Antibody Fv variants against a nuclear transport factor 2 family protein

The surface covered by this antibody Fv combines a helical face, rich in charged side chains, with neighbouring hydrophobic strand residues and a loop of glycines and aspartates. It belongs to a nuclear transport factor 2 family protein from Pseudomonadota. All structures and effects on binding described here are computed, not measured in a laboratory.

Target sequence: MFKSFLIAISVTFFSLNAFADKASDKVAIEAAVNDYFQGQGEASKERLFRGFAAEHATMVGVVKDETGKEVIKSWKDMTSVLNKWASNKKPAGGDLDGEIISLNVVDDRLAVVLFRSTTRFYDALTLAKVNHEWKIIGKSYILQ

Starting Fv: VH: QVQLQESGPGLVKPSQTLSLTCSFSGFSIKKSFDPVGWIRQPSGKGLEWLAYIFNLSSTVYNPSLKSRLTISKDTSKNQVSLKITSVTAADTAVYFCARVTYASLYYWGQGTLVTVSS VL: DIQMTQSTSSLSASVGDRVTITCRASQRIYSRLAWYQQKPGKAVKLLIYYASKLASGVPSRFSGSGSGTDYTLTISSLQQEDFATYFCQQSQSYPETFGQGTKLEIK

Computed backbone of the complex, before any changes:
């Protein structure tokens, strides 16, 4: 007389307090934007390169030429841009005012930030989590 | 002249909620991109970072106290507040608010003593 | 978590002395290191940020150095007003953490 045993192994794991032990992705994204923006005002190479994935990040802006016509400028990598910002001999300082307009995160790995300086520009920033760190991988901007 | 001023209850009974407020003058927390936060110092001991609040009101807490801490801001009053629930004698300390600049605690309040006692 | 260690808890020195206070991080902090001065009855004051940058209004006798895990605060010629407790702090990762402090006593 044979009894068939169906063994259903249901393993449910709940991560207890995992979120309580680490800074949120939102905090890390704000910190990376802070490193970019205040790093530019400080002329801080260390902050700028922490904020950006410099070798891979790009920048595109809508600017005006000397005739007042709008043109698009593009930079294929941020390394030379960040080095130029860091070499500024008269930096504005490290307490610049700015505002994150919106921040959205997808899959805990990709983010878009709309940012404004108080008087100068609007940024659309793309960030990605790279080796457990949030980095700016793209900047698009317009002037106010 | 950026100035920060803590205010708190002075004395709190065990198991109650400790509430602190930091008032700012000389800058606007609405416009501040850098975070603002709280640090404490038990008598004769070192400094302990508690929490930051960021521009979009995202928060980060010291994990040793996280379940008991709440930081919030009121931009209309130019104030940041900290609450600590279920206090014990171990929460007796001087509490400082501070503002970050240059990735450092550049501006500090004078501190306010909170004693947890029956 | 990153632990910050100040191996000397108390230090006595005379006016005019060169004083060195050390701080060690339990892992690399990439110069995200600040030094603070705390005097009784006074607000805590930032002295040094980014390991070596002097904060506004801080006398030039204060300097910071170091990299990796090992950092140093130096007072080149100690003054009467330098009696205080000195803390290092890392801002590389959360929780941000302080050293235990070094109390400087002036003879």
């Amino acid at each position: 007389m044979f009894k068939s045993f169906l063994i259903a192994i249901s393993v449910t794991f709940f991560s207890l307090n995992a979120f309580a032990d680490k800074a949120s992705d939102k905090v890390a994204i704000e910190a990376a934007v802070n490193d970019y923006f205040q790093g530019q005002g400080e002329a801080s190479k260390e902050r700028l390169f922490r904020g950006f994935a410099a070798e891979h990040a790009t920048m595109v802006g809508v600017v005006k030429d000397e005739t007042g016509k709008e043109v698009i400028k593009s930079w294929k990598d941020m390394t030379s841009v960040l080095n130029k910002w860091a070499s500024n001999k008269k930096p504005a300082g490290g307490d610049l005012d700015g505002e994150i307009i919106s921040l959205n995160v997808v899959d805990d790995r990709l983010a878009v930030v709309l940012f404004r300086s108080t008087t100068r520009f609007y940024d659309a920033l793309t960030l990605a989590k790279v080796n457990h760190e949030w980095k700016i991988i793209g900047k698009s901007y317009i002037l106010q | 002249q950026v100035q920060l001023q803590e205010s708190g209850p002075g004395l709190v009974k065990p198991s109650q909620t400790l509430s602190l407020t930091c008032s700012f003058s000389g800058f606007s927390i609405k416009k501040s991109f850098d975070p603002v936060g709280w640090i404490r110092q038990p008598s004769g001991k070192g400094l302990e970072w508690l929490a930051y609040i960021f521009n979009l009101s995202s928060t980060v807490y010291n994990p040793s106290l996280k379940s008991r801490l709440t930081i919030s801001k009121d931009t209309s009053k130019n104030q940041v507040s900290l609450k600590i629930t279920s206090v014990t004698a171990a929460d007796t300390a001087v509490y400082f608010c501070a503002r970050v600049t240059y990735a450092s605690l550049y501006y500090w309040g004078q501190g306010t003593l909170v004693t947890v006692s029956s | 978590d990153i632990q910050m260690t100040q191996s000397t808890s108390s230090l006595s020195a005379s006016v005019g002395d060169r004083v060195t206070i050390t701080c060690r991080a339990s892992q690399r902090i990439y110069s995200r290191l600040a030094w603070y001065q705390q005097k009784p009855g006074k607000a805590v004051k930032l002295l040094i940020y980014y390991a070596s940058k002097l904060a506004s209004g801080v006398p030039s006798r204060f300097s910071g150095s170091g990299s990796g895990t090992d950092y140093t605060l130096t007072i080149s010629s100690l003054q009467q007003e330098d009696f205080a407790t000195y803390f290092c702090q890392q801002s590389q990762s959360y929780p941000e953490t302080f050293g235990q402090g070094t109390k400087l006593e002036i003879k």

Binder residues carry the prefix H: (heavy chain) or L: (light chain), and unprefixed residues belong to the target. Numbering is sequential along each chain and follows no antibody scheme. Each round modifies the running best, initially the starting Fv.

Round 1 makes H:I29L/H:F33L in CDR-H1. H:I29 has no steady target contact, while H:F33 lies against V33, N34, F37, I100 and F115. In the prediction, the pair appears to improve binding greatly and is carried forward. H:L33 keeps these partners except V33, H:L29 makes no steady contact, and H:R99 gains a salt bridge to D95. Leucine may fit this largely hydrophobic patch better than a rigid ring, although neither mutation is tested alone.

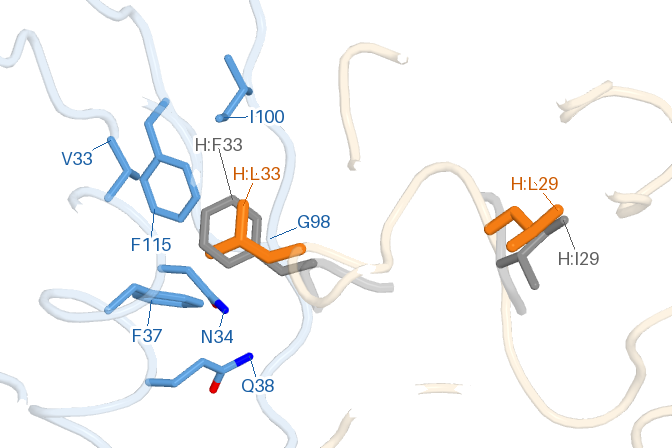
H:I29L/H:F33L near N34, F37, I100 and F115, with old side chains gray, new ones orange and target residues blue. Throughout, dashed lines are the polar contacts of just the one model drawn; the text counts only contacts that most of the models share.

Round 2 tests H:D34Y/H:L56R. H:D34 in CDR-H1 hydrogen-bonds to N34 and Q38, while H:L56 in CDR-H2 touches I100, S102 and L103 and bonds through its backbone to E30. The variant is expected to bind far less tightly than the running best and is dropped. No reliable pose emerges. Lost hydrogen bonds or a charge beside hydrophobic residues could each be responsible.

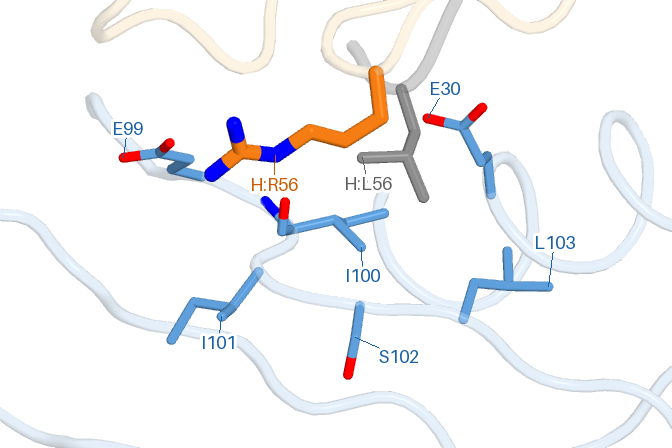
H:L56R laid onto the earlier pose, near E30, I100 and L103.

Round 3 introduces H:T101H in CDR-H3, where threonine rests on D95. After this mutation, the binder is predicted to hold the target much more loosely, so threonine stays. Histidine touches G94 and D95 and hydrogen-bonds to the G94 backbone, but L:Y50 loses its packing against E42 and L:Q92 its hydrogen bond to R50. The larger ring may gain local contacts at the light chain's expense.

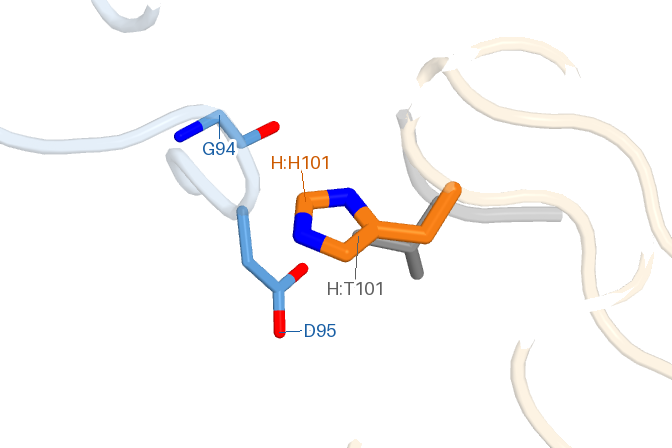
H:T101H beside G94 and D95.

Round 4 makes H:S58R in CDR-H2. The serine touches K26 and V27 and hydrogen-bonds to E30. The mutation appears to impair modelled binding severely and is discarded. Its pose is uncertain. Although arginine could in principle pair with E30, it is probably too long for this site and brings a positive charge near K26.

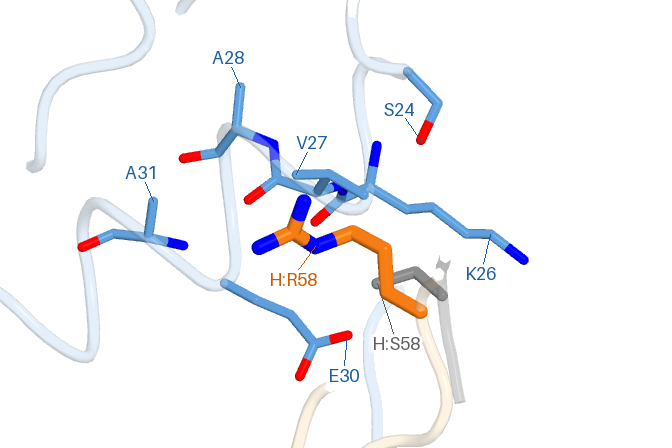
H:S58R laid onto the earlier pose, near K26, V27 and E30.

Round 5 tests H:F54Y in CDR-H2, whose ring lies on the helix at V27 and E30. By prediction, the variant should bind more tightly than the running best, which it replaces. Tyrosine keeps both contacts and reaches A31, while H:L33 regains V33 and the H:S58 backbone bonds to E30. The hydroxyl shows no hydrogen bond of its own to the target, so the benefit may come from better seating of the loop.

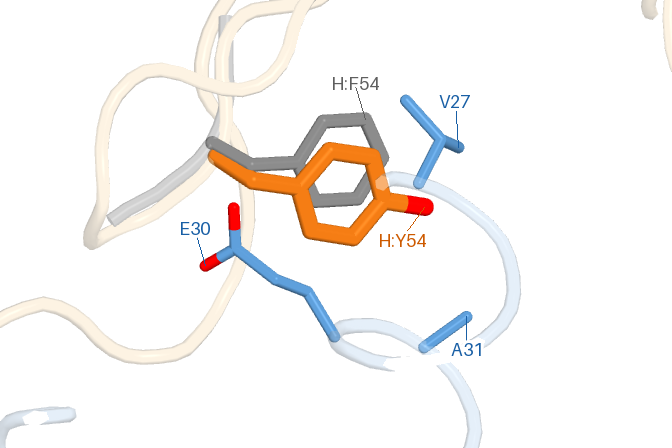
H:F54Y beside V27, E30 and A31.

Round 6 combines H:N55Q/L:Q92Y. H:N55 touches E99 and hydrogen-bonds to the I100 backbone and, through its own backbone, to E30. L:Q92 in CDR-L3 bonds to R50. The predicted hold on the target is about as tight as before, and the pair is not kept. H:Q55 adds a bond to the G98 backbone and L:Y92 lies against R50, but H:K30 loses its salt bridge to E99. Gains and losses may cancel.

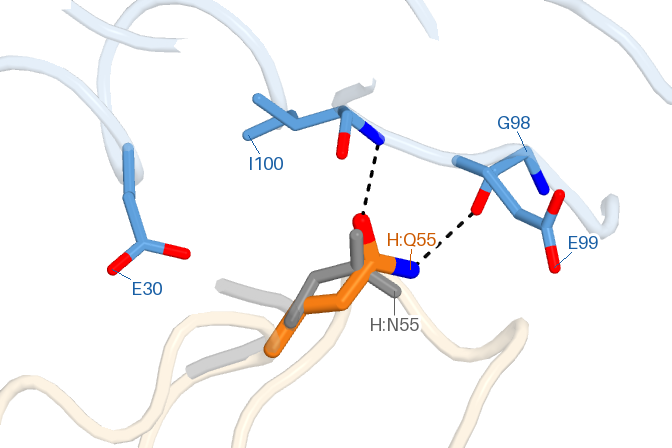
H:N55Q beside E30, G98, E99 and I100.

Round 7 makes H:L33S/H:Y102N. H:L33 occupies the patch around F37, I100 and F115, while H:Y102 in CDR-H3 rests on E42 and G94 and bonds to the G94 backbone. The pair appears to weaken predicted binding sharply and is set aside. The complex cannot be placed with confidence. Both replacements are smaller and polar, so packing is plausibly lost at either site or both.

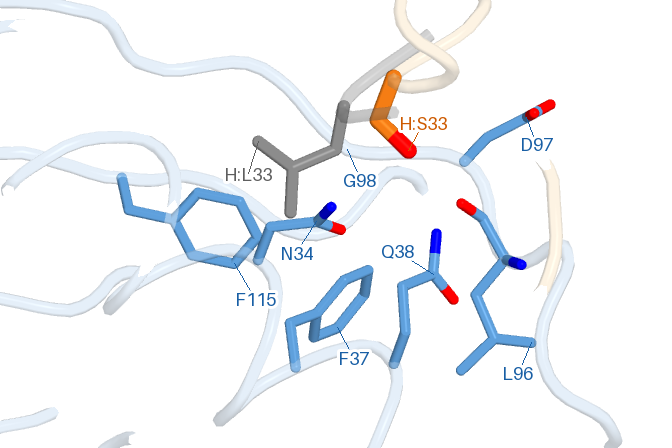
H:L33S laid onto the earlier pose, near N34, F37 and F115.

Round 8 tests H:V100T/L:R32F. H:V100 in CDR-H3 has no steady contact. L:R32 in CDR-L1 forms salt bridges with D35 and E46 but also sits close to the positive R47 and R50. The variant is expected to bind more tightly and becomes the running best. L:F32 lies against E46, R47 and R50, and H:T100 grazes D95. The pose shifts, bringing H:D34 into a salt bridge with R47, though also near the like-charged E42. Relief of repulsion between arginines may outweigh the lost salt bridges, but the two mutations are not separated.

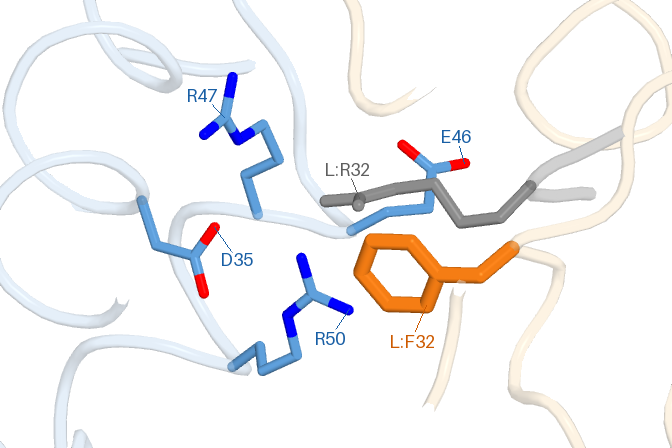
L:R32F beside D35, E46, R47 and R50.

Round 9 introduces H:S58N/H:A103S. H:S58 touches K26 and bonds to E30, and H:A103 in CDR-H3 only brushes E42, R47 and R50. The binder is then computed to hold on far more loosely, and the running best stands. No dependable pose is available. Together with round 4, this suggests that H:58 has little spare room, although H:A103S may contribute.

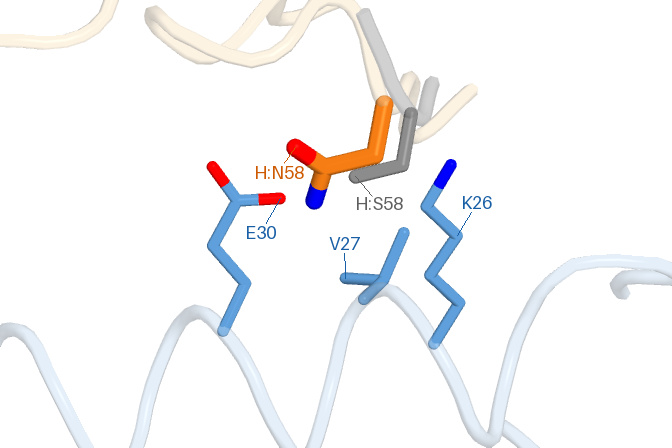
H:S58N laid onto the earlier pose, near K26, V27 and E30.

Round 10 makes H:L56Q, replacing a leucine that now rests on E30 and I100. The mutation appears to impair predicted binding greatly and is dropped. The new contacts are unresolved. Glutamine is close to leucine in size, so the loss probably reflects a need for nonpolar surface against I100.

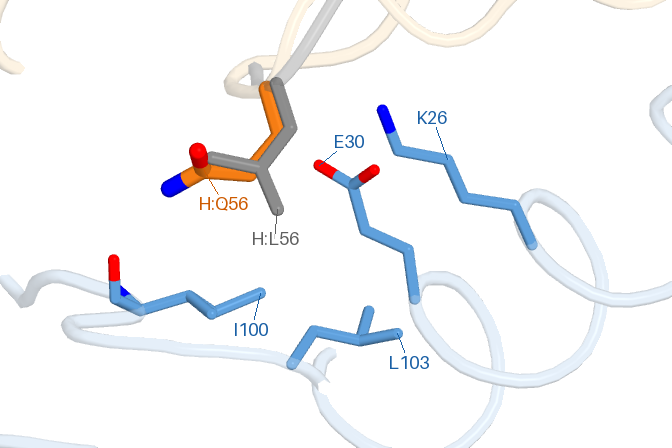
H:L56Q laid onto the earlier pose, near E30, I100 and L103.

Round 11 tests H:Y54D at the ring covering V27, E30 and A31. By prediction, the variant should bind far less tightly, and tyrosine is retained. No trustworthy pose results. Aspartate removes the aromatic surface and would put a negative charge beside E30, both likely penalties.

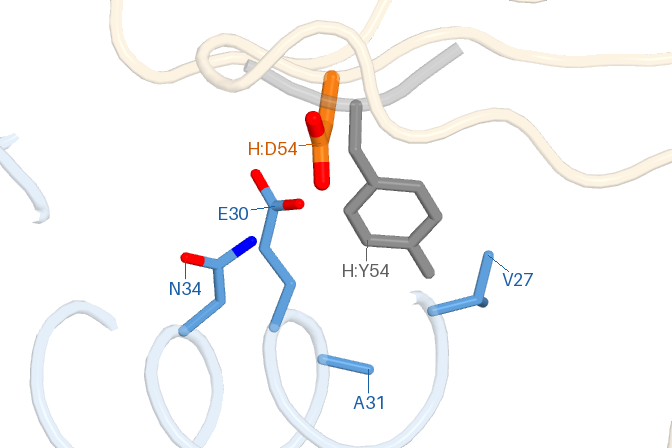
H:Y54D laid onto the earlier pose, near V27, E30 and A31.

Round 12 combines L:S91R/L:S93E in CDR-L3. The L:S91 backbone bonds to R50, while L:S93 has no steady contact. The modelled hold on the target becomes much looser, so both serines stay. The binding geometry is uncertain. An arginine near R50 could be repelled or crowded, but an effect of the glutamate cannot be excluded.

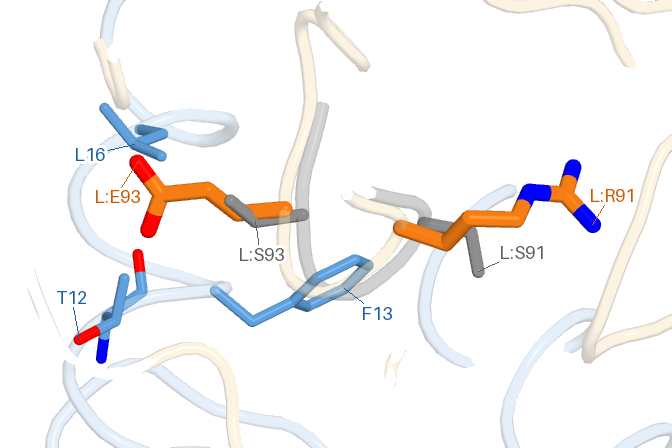
L:S91R/L:S93E laid onto the earlier pose, with T12, F13 and L16.

Round 13 makes L:S31F/L:F32I in CDR-L1. L:S31 grazes E46, and L:F32 covers E46, R47 and R50. The pair appears to impair computed binding and is not kept. In a shifted pose, L:F31 takes over these partners, L:I32 scarcely reaches R50, and H:L33 loses its backbone bond to N34 and its contact with G98. Moving the ring along the loop may disturb the seating of the heavy chain.

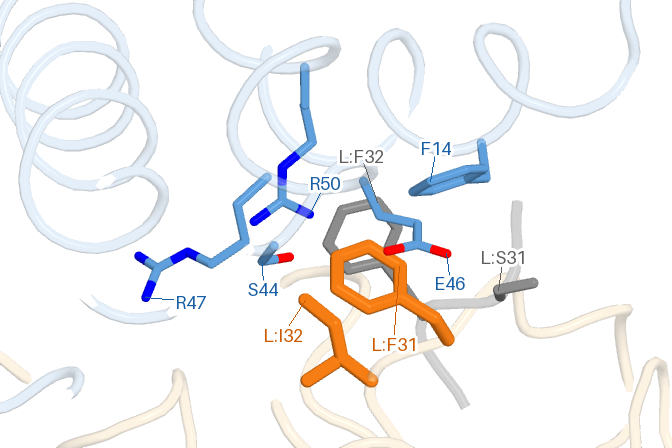
L:S31F/L:F32I beside E46, R47 and R50.

Round 14 tests H:L56D/H:S58W. Both original residues hydrogen-bond to E30, with the leucine also touching I100 and the serine K26. The variant is expected to bind much less tightly and is discarded. It has no well-defined pose. Aspartate near E30 and I100 and a bulky ring in place of serine both seem unsuitable, in line with earlier rounds at these positions.

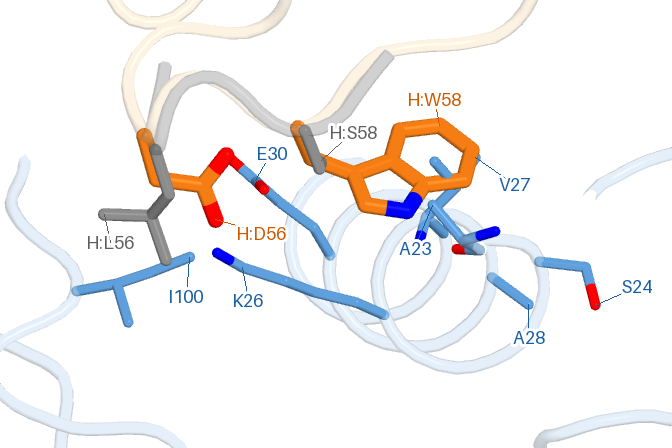
H:L56D/H:S58W laid onto the earlier pose, near K26, E30 and I100.

Round 15 introduces H:L33I/L:Y30G. H:L33 touches F37, G98 and F115 and bonds through its backbone to N34. L:Y30 in CDR-L1 rests on F5 and bonds to its backbone. Afterwards, the binder is predicted to hold on more loosely, and the running best is unchanged. The pose shifts, with H:I33 contacting N34, F37, Q38, I100 and F115 and L:G30 only brushing E46. The cost could lie in losing F5, in glycine's flexibility or in isoleucine's different branching.

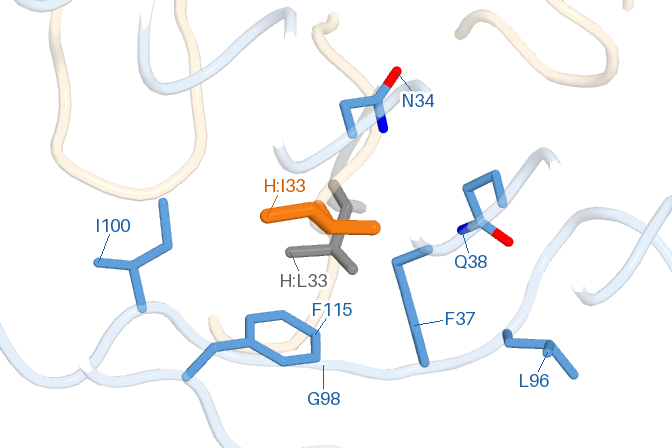
H:L33I beside N34, F37, Q38, I100 and F115.

Round 16 makes H:T101V, where threonine now lightly touches E42, G94 and D95. The mutation appears to leave predicted binding about the same and is not adopted. Valine rests on G94 and D95, H:K31 regains contact with D97, and L:Y50 loses a hydrogen bond to S44. Given the histidine result, compact shape seems to matter more here than the hydroxyl.

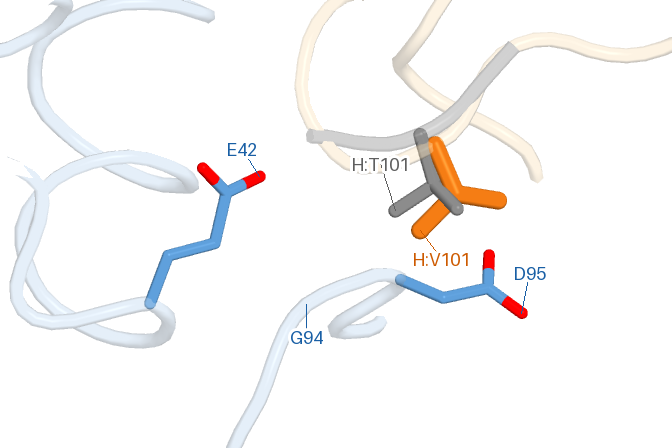
H:T101V beside E42, G94 and D95.

Round 17 tests H:A103K/H:Y107R in CDR-H3. H:A103 makes glancing contact with E42, R47 and R50, and H:Y107 with D95. By prediction, the variant should bind far less tightly, and it is dropped. No reliable pose shows why. Despite the nearby acidic residues, the long cations may be crowded, or the lysine repelled by R47 and R50.

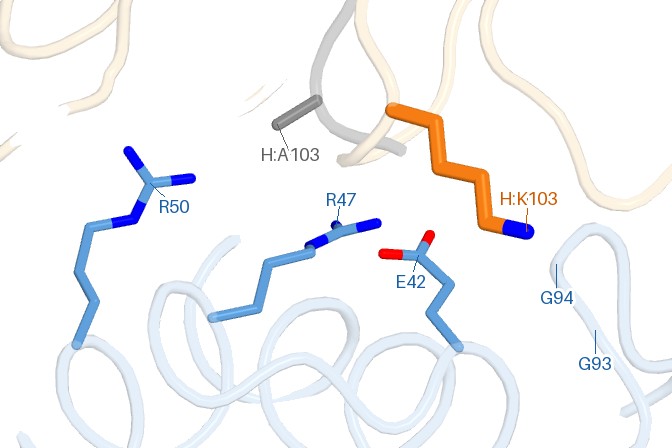
H:A103K laid onto the earlier pose, near E42, R47 and R50.

The best design overall comes from round 8 and carries H:I29L/H:F33L/H:F54Y/H:V100T/L:R32F. It is predicted to bind far better than the starting Fv, with a confidently modelled interface.

Final Fv: VH: QVQLQESGPGLVKPSQTLSLTCSFSGFSLKKSLDPVGWIRQPSGKGLEWLAYIYNLSSTVYNPSLKSRLTISKDTSKNQVSLKITSVTAADTAVYFCARTTYASLYYWGQGTLVTVSS VL: DIQMTQSTSSLSASVGDRVTITCRASQRIYSFLAWYQQKPGKAVKLLIYYASKLASGVPSRFSGSGSGTDYTLTISSLQQEDFATYFCQQSQSYPETFGQGTKLEIK

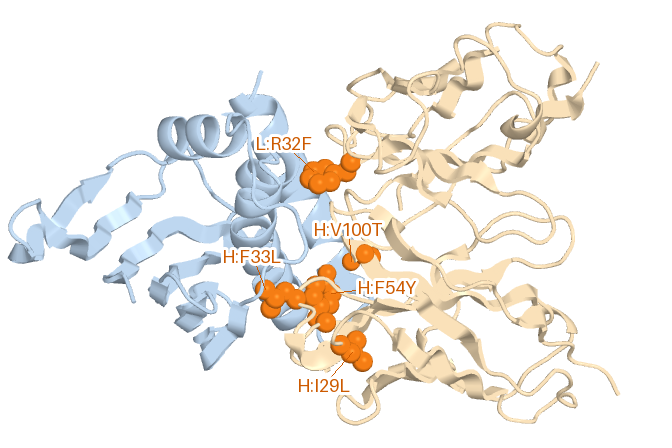
The final complex, with the target pale blue, the binder pale orange and side chains that differ from the start as orange spheres.

Against this target, the predictions favor a closely fitted CDR-H2 around E30: tyrosine at H:54 on the helix, hydrophobic leucine at H:56 against I100, and a small hydrogen-bonding serine at H:58. Single mutations support each choice, as well as a compact threonine or valine at H:101. Paired mutations point, less directly, to leucine at H:33 against F37 and F115, an uncharged aromatic ring at L:32 across E46, R47 and R50, and retention of the tyrosines at H:102 and L:30. Salt bridges from H:D34 to R47 and H:R99 to D95, and hydrogen bonds from L:Y50 to E42 and S44, add polar support. The predictions disfavor polar or charged replacements at H:56, an acid at H:54, added bulk at H:58 or H:101 and, more tentatively, positive charge near R47 and R50.